Reshaping a nanobody against a LysR-type protein

The surface this nanobody covers is mostly helical, mixing charged glutamate and arginine side chains with hydrophobic ones. It belongs to an HTH lysR-type domain-containing protein from a Clostridiales bacterium. None of these binders has been made or assayed, so all structures and outcomes are predictions.

Target sequence: MYTKVRVTLRNDDCEHEGHGFGRGIELLLAGVERHGSLNRAAKEMGMAYSKAWRIIKQAEEEFHIELLSRDGPHGSTLTEEGRVLFGRYVEMLHAAEQGALAVFDKYYKDIR

Starting nanobody: EVQLVESGGGLVQAGGSLRLSCVASGITSSFEYAAWYRQPPGNERDWVATISSGGTDAADSVKGRFTVSRDNAKNTLYLQMNSLEPEDTATYYCWDALLQIWGQGTLVTVSS

Predicted complex (target, then binder):
């Protein structure tokens, strides 16, 4: 038996159904950090480049920030705002995982 | 290519100290959100300590004995381990949360 946590960050100002900042964007941005390229990040996930770009743009619109910028002729990098949001998301996810584990251990530590 | 490499593990007597290092290559802003984990023989990987822009945190079992730090100029993450106990025997891994990659691990054995 184990526990698993998902966190999705949403903007209160979004009047329409949005996707927010969750696992998909987390993986895409990590791939950009490793490869300097959204196309390579998308390929690594088995995702079409156009879909990856749409996912990023939708989040940028929801949060009113740029997540990626062109960095030279060959790639993309996280913006400073994108890196801050990504880091805060990861911190929230870690805190949620530790909270869930603390309760899980209260009841199920012998099974872990 | 971006890689994390741990070093500094080895055999140490109970009550002794070790300092582990994790060196990043291929990027200069590593370890903005980073952690140490450990995997005792025959057990799951457990969280040990975390460093972020907001400071540091550590698991209750190592709090006061283990200290995480970083040297941005060297792209290096450190784990200072003091007052080592046989229960600290494990393979220690560093984790970069923004890159979402693990190091290869370094073995620490604490003898009684």
């Amino acid at each position: 038996m184990y526990t698993k946590v998902r966190v999705t960050l949403r903007n209160d100002d979004c009047e329409h159904e949005g996707h927010g900042f969750g696992r998909g964007i987390e993986l895409l941005l990590a791939g950009v950090e490793r490869h300097g390229s959204l196309n390579r990040a998308a390929k690594e996930m088995g995702m079409a480049y156009s879909k990856a770009w749409r996912i990023i743009k939708q989040a940028e619109e929801e949060f009113h920030i740029e997540l990626l910028s062109r960095d030279g002729p060959h790639g993309s990098t996280l913006t400073e705002e994108g890196r801050v949001l990504f880091g805060r998301y990861v911190e929230m996810l870690h805190a949620a995982e530790q909270g869930a584990l603390a309760v899980f251990d209260k009841y199920y530590k012998d099974i872990r | 290519e971006v890689q994390l490499v741990e070093s500094g593990g080895g055999l140490v007597q109970a009550g002794g100290s070790l300092r582990l290092s994790c060196v990043a290559s291929g990027i200069t802003s590593s370890f903005e959100y980073a952690a140490w984990y450990r995997q005792p023989p025959g057990n799951e990987r457990d969280w040990v300590a975390t460093i972020s822009s907001g400071g540091t945190d550590a698991a209750d079992s190592v709090k006061g004995r283990f200290t995480v730090s970083r040297d941005n100029a060297k792209n290096t993450l450190y784990l200072q381990m003091n007052s080592l106990e046989p229960e600290d025997t494990a393979t220690y891994y560093c984790w970069d949360a923004l890159l979402q990659i693990w190091g290869q691990g370094t073995l620490v054995t604490v003898s009684s």

Residues are numbered sequentially along each chain, not by an antibody scheme. Each step changes the binder's parent sequence, meaning the best design so far.

Problem 1. Tyr33, in the binder's CDR1 loop, rests against target Val90 and Glu91. What does Y33P do?

Solution. The modelled interface deteriorates sharply, and no reliable binding mode emerges. Proline removes the aromatic ring and constrains the backbone, either of which could be responsible.

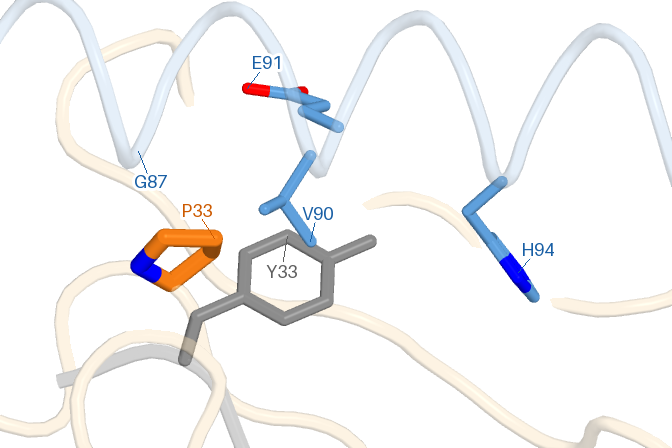
Y33P beside target Val90 and Glu91, with the old side chain gray, the new one orange and target residues blue. In every panel, a dashed line is a polar contact in that particular model; the text goes by what most predictions agree on, which may be fewer bonds.

Problem 2. Binder Tyr33 contacts target Val90 and Glu91, while in CDR3 Ala97 meets target Val90 and Leu98 meets target Phe86. How does Y33S+A97V+L98S fare?

Solution. It underperforms badly in silico, with no convincing placement on the target. The serines probably give up hydrophobic packing, though no single change can be blamed.

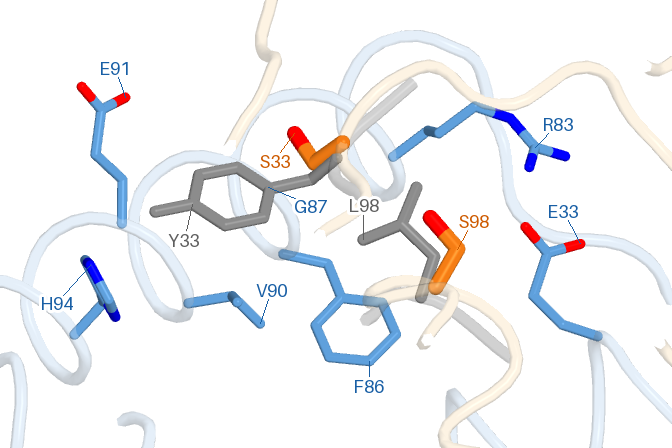
L98S and Y33S, overlaid on the parent's pose, near target Phe86, Val90 and Glu91.

Problem 3. The methyl group of binder Ala97 lies against target Val90. What happens when A97G removes it?

Solution. Predicted affinity is far lower, and the complex becomes uncertain. Lost packing or a looser loop may be the cause, at least in this sequence context.

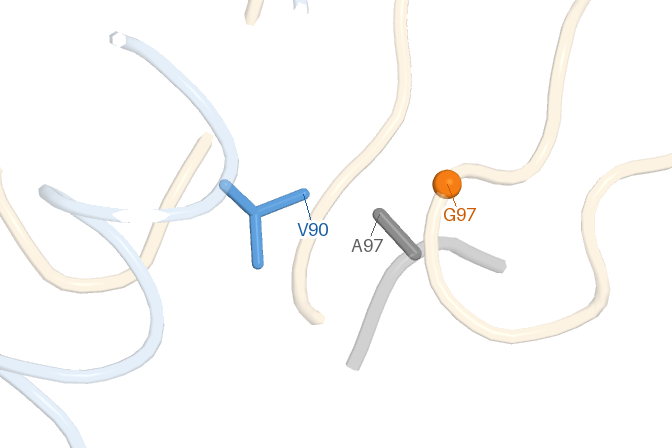
A97G next to target Val90.

Problem 4. Gln100 in CDR3 hydrogen-bonds to target Glu26 and also touches target Ala30. How does Q100W compare?

Solution. It comes out far behind in the prediction, without a settled binding mode. Tryptophan may be too bulky to reproduce glutamine's polar contact.

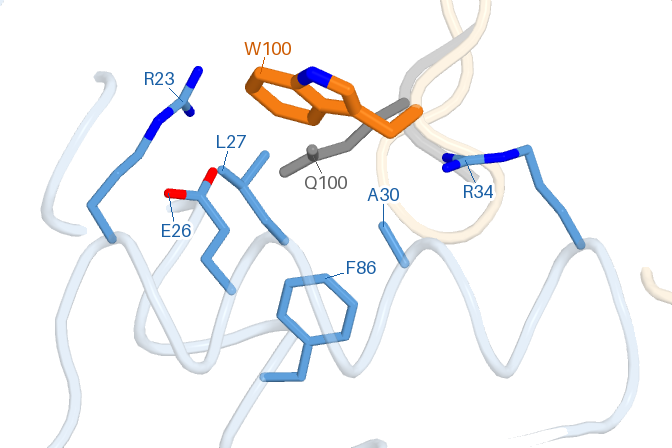
Q100W, overlaid on the parent's pose, near target Glu26 and Ala30.

Problem 5. Y33N puts a small amide where binder Tyr33 meets target Val90 and Glu91. What follows?

Solution. The change is predicted to be very damaging, leaving no dependable complex. Asparagine probably cannot replace the ring's broad packing surface. The starting design remains the parent sequence.

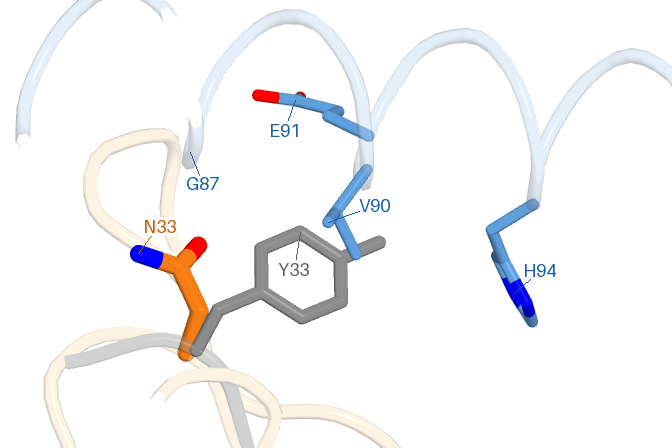
Y33N, overlaid on the parent's pose, near target Val90, Glu91 and His94.

Problem 6. Binder Glu32 grazes target Arg83, and binder Ala97 touches target Val90. Binder Leu99 lies against target Glu33, with a backbone hydrogen bond to target Arg34. What does E32Y+A97G+L99R do?

Solution. The modelled interface improves, and all three changes enter the parent sequence. Tyr32 hydrogen-bonds to target Glu80 and leans on Arg83. Arg99 forms a salt bridge with Glu33 and packs against both it and Arg34, keeping the backbone bond. Gly97 only brushes Val90. Since A97G alone is damaging in the prediction, the other changes plausibly compensate, but their shares cannot be separated.

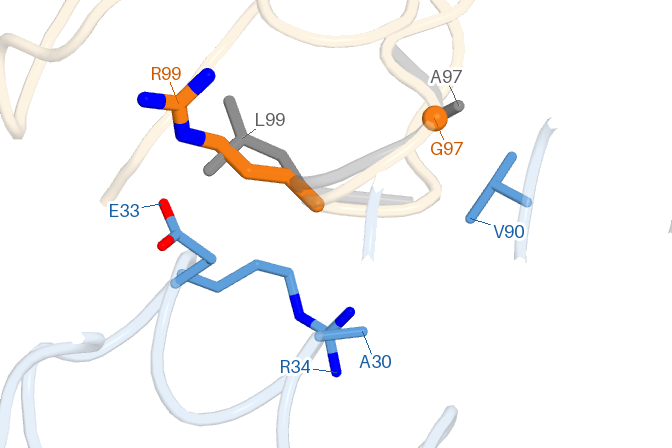
L99R and A97G with target Glu33, Arg34 and Val90.

Problem 7. Binder Tyr33 now contacts target Val90, Glu91 and His94. What is the effect of removing its hydroxyl with Y33F?

Solution. Predicted affinity is higher, so the change is carried forward. Phe33 keeps the same partners, and binder Ser52 gains a hydrogen bond to target Glu91. The ring appears to be what matters, and losing the hydroxyl may let Glu91 settle beside the serine.

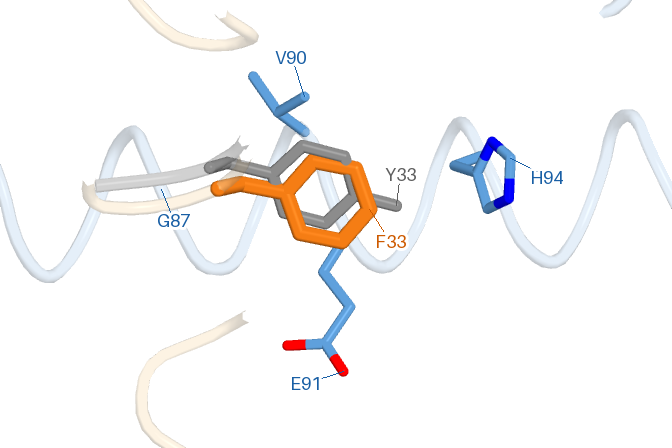
Y33F against target Val90, Glu91 and His94.

Problem 8. Ser52 in CDR2 bonds to target Glu91, binder Gly97 skims target Phe86 and Val90, and binder Arg99 engages target Glu33 and Arg34. How does S52G+G97D+R99H perform?

Solution. It falls far behind the parent sequence in the prediction and finds no trustworthy orientation. Possible causes include the lost serine hydroxyl, a charge beside hydrophobic residues and histidine's shorter reach, and this step cannot distinguish them.

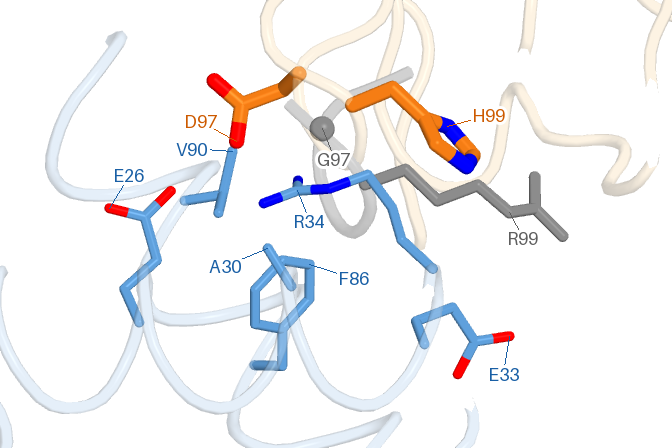
R99H and G97D near target Glu33, Arg34, Phe86 and Val90.

Problem 9. Ser53 in CDR2 has no lasting contact with the target. Does S53Q make a difference?

Solution. It outperforms the parent sequence in silico and is kept. Gln53 lies against target Val84 and hydrogen-bonds to that residue's backbone. The longer side chain seems to span a gap that serine cannot.

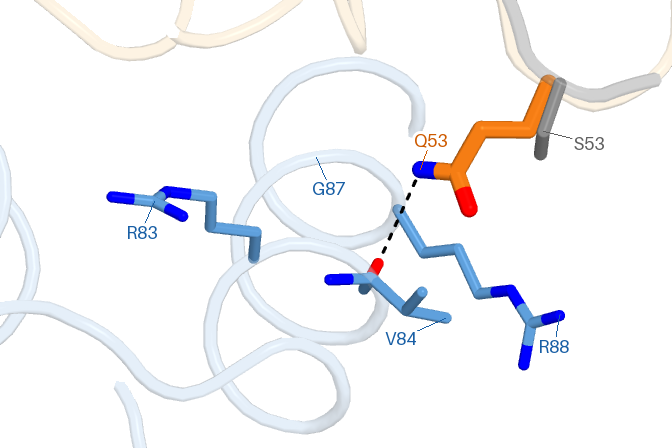
S53Q near target Arg83, Val84 and Arg88.

Problem 10. Asp57, also in CDR2, makes no persistent target contact. What comes of neutralizing it with D57N?

Solution. The change is predicted to be tolerated, with about the same result, and is not adopted. Asn57 does not engage the target either, which probably explains the indifference.

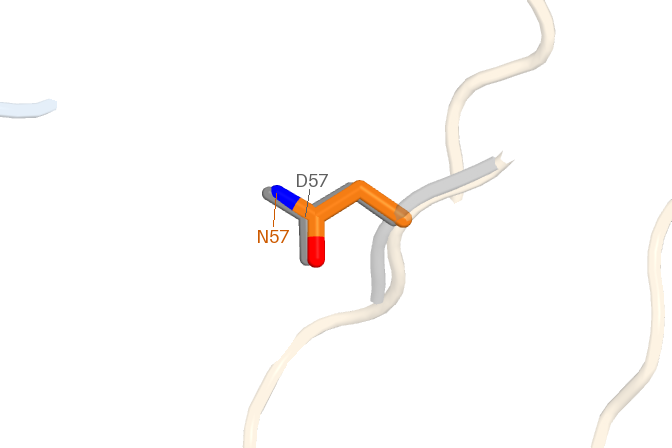
D57N, with no target residue near enough to draw.

Problem 11. Binder Leu98 sits among target Glu33, Arg83 and Phe86. How does L98R fare there?

Solution. Predicted affinity drops steeply, and the binder's placement becomes unreliable. Although Glu33 offers an opposite charge, arginine may be repelled by Arg83 and fit against Phe86 less snugly than leucine.

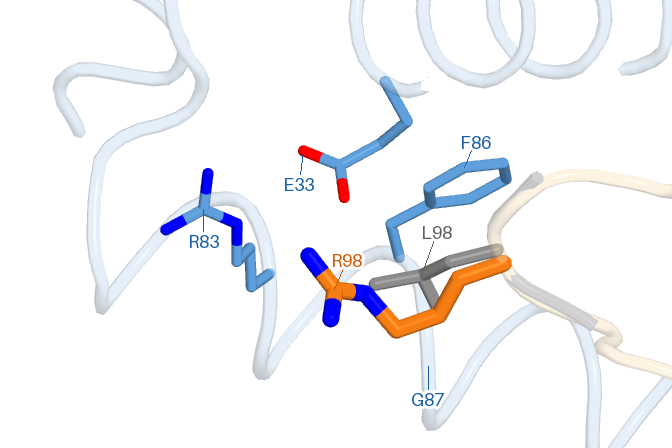
L98R, overlaid on the parent's pose, among target Glu33, Arg83 and Phe86.

Problem 12. Ile27 in CDR1 makes only glancing contact with target Glu33. What does I27L do?

Solution. It comes out about level in the prediction, and the parent sequence stands. Leu27 has no stable target contact, and binder Val2 loses its packing against target Arg34, suggesting that both contacts are peripheral.

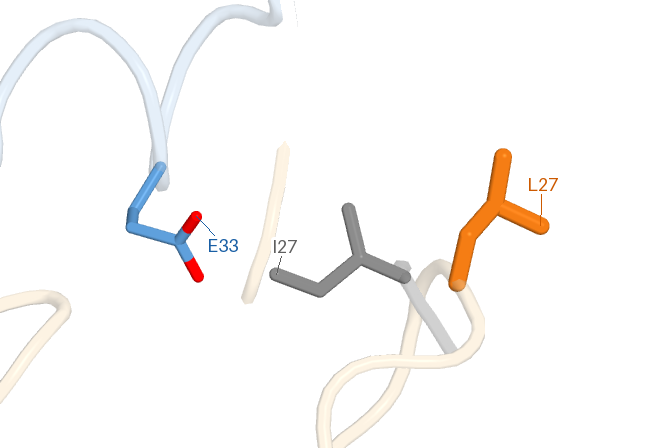
I27L near target Glu33.

Problem 13. Binder Tyr32 bonds to target Glu80 and covers target Arg83 and Val84. Binder Ile27 brushes target Glu33, as binder Gly97 does target Phe86 and Val90. What about I27N+Y32Q+G97V?

Solution. The modelled interface deteriorates greatly, with no credible binding mode. Losing the tyrosine ring or crowding CDR3 with valine could explain this, but neither change is isolated.

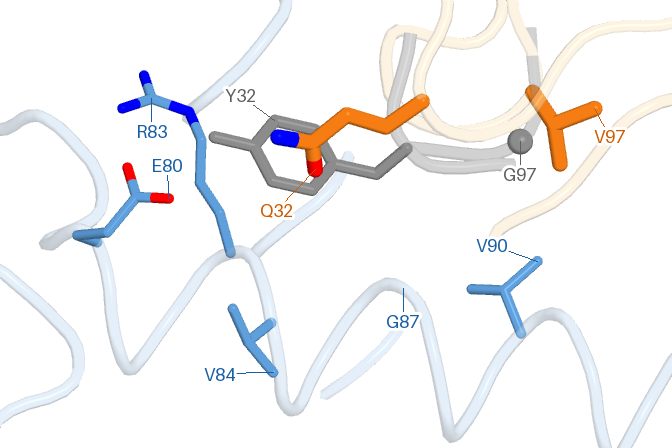
Y32Q and G97V near target Glu80, Arg83, Val84 and Val90.

Problem 14. Binder Ile27 grazes target Glu33, binder Phe33 spans target Val90, Glu91 and His94, and binder Gln53 bonds to target Val84. How does I27N+F33L+Q53M compare?

Solution. It underperforms by a wide margin in silico. Leu33 keeps Val90 and Glu91 but misses His94, while Asn27 and Met53 make no lasting contact. Binder Val2, Thr50 and Ser52 lose their packing against target Arg34, His94 and Glu91, respectively. Together these losses apparently outweigh a new hydrogen bond from binder Tyr37 to His94.

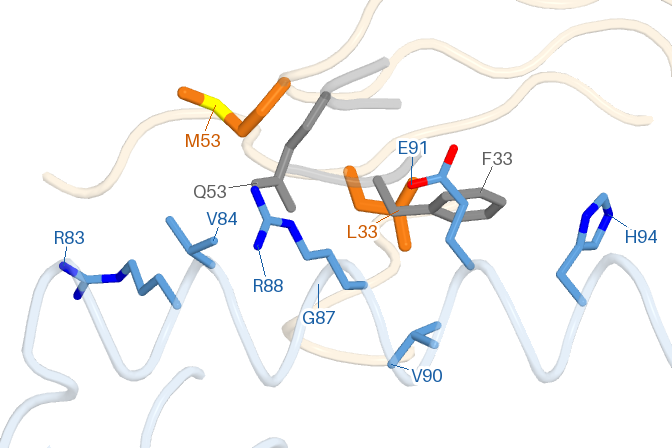
F33L and Q53M with target Val84, Val90, Glu91 and His94.

Problem 15. Binder Arg99 has a salt bridge to target Glu33 and a backbone hydrogen bond to target Arg34, and packs against both. What follows from R99N?

Solution. Predicted affinity is much lower, and no well-defined complex results. Asparagine lacks both arginine's charge and the nonpolar surface that arginine or the original leucine offers, which may be why.

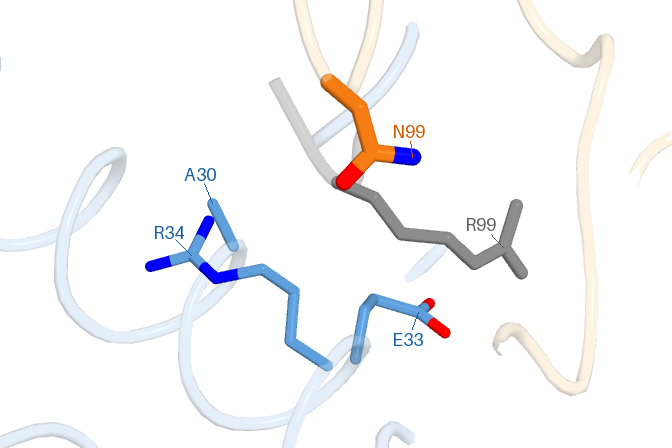
R99N near target Ala30, Glu33 and Arg34.

Problem 16. Binder Tyr32 hydrogen-bonds to target Glu80 and rests on it and on target Arg83 and Val84. How does Y32R perform?

Solution. It is predicted to be severely damaging, leaving the binding mode unresolved. Arginine could in principle pair with Glu80, but it probably sacrifices ring packing and brings a like charge close to Arg83.

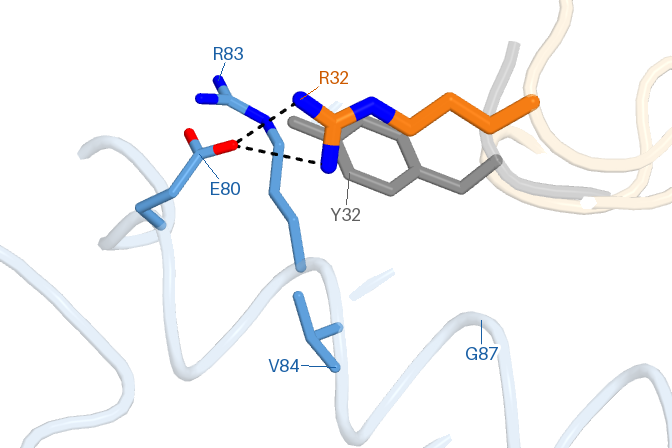
Y32R near target Glu80, Arg83 and Val84.

The best design overall carries E32Y+Y33F+S53Q+A97G+L99R. It comes out far ahead of the start in the prediction, with a confidently modelled interface.

Final nanobody: EVQLVESGGGLVQAGGSLRLSCVASGITSSFYFAAWYRQPPGNERDWVATISQGGTDAADSVKGRFTVSRDNAKNTLYLQMNSLEPEDTATYYCWDGLRQIWGQGTLVTVSS

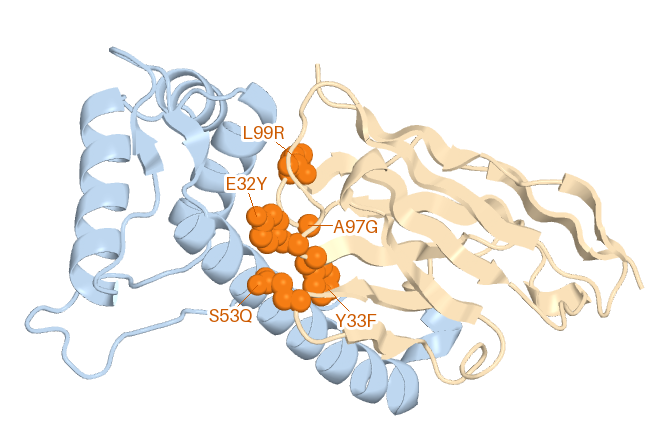
The final complex, with the target pale blue, the binder pale orange and side chains that differ from the start as orange spheres.

The predictions favor aromatic rings in the binder's CDR1: tyrosine at 32 for target Glu80, Arg83 and Val84, and phenylalanine at 33 for target Val90, Glu91 and His94. In CDR2 they favor hydrogen-bonding side chains, with Ser52 reaching target Glu91 and Gln53 reaching the backbone of target Val84.

In CDR3 the preferred pattern is hydrophobic Leu98 against target Phe86, long, positive Arg99 beside target Glu33, and polar Gln100 at target Glu26. Glycine at binder position 97 is supported only alongside Tyr32 and Arg99. In the framework, Trp47 meets target His94 and Gln98, and Asp46 pairs with target Arg112, though no step tests them.

Conservative changes at binder positions 27 and 57 matter little. The predictions argue against losing the ring at 32 or 33, or placing arginine at 98, asparagine at 99 or tryptophan at 100.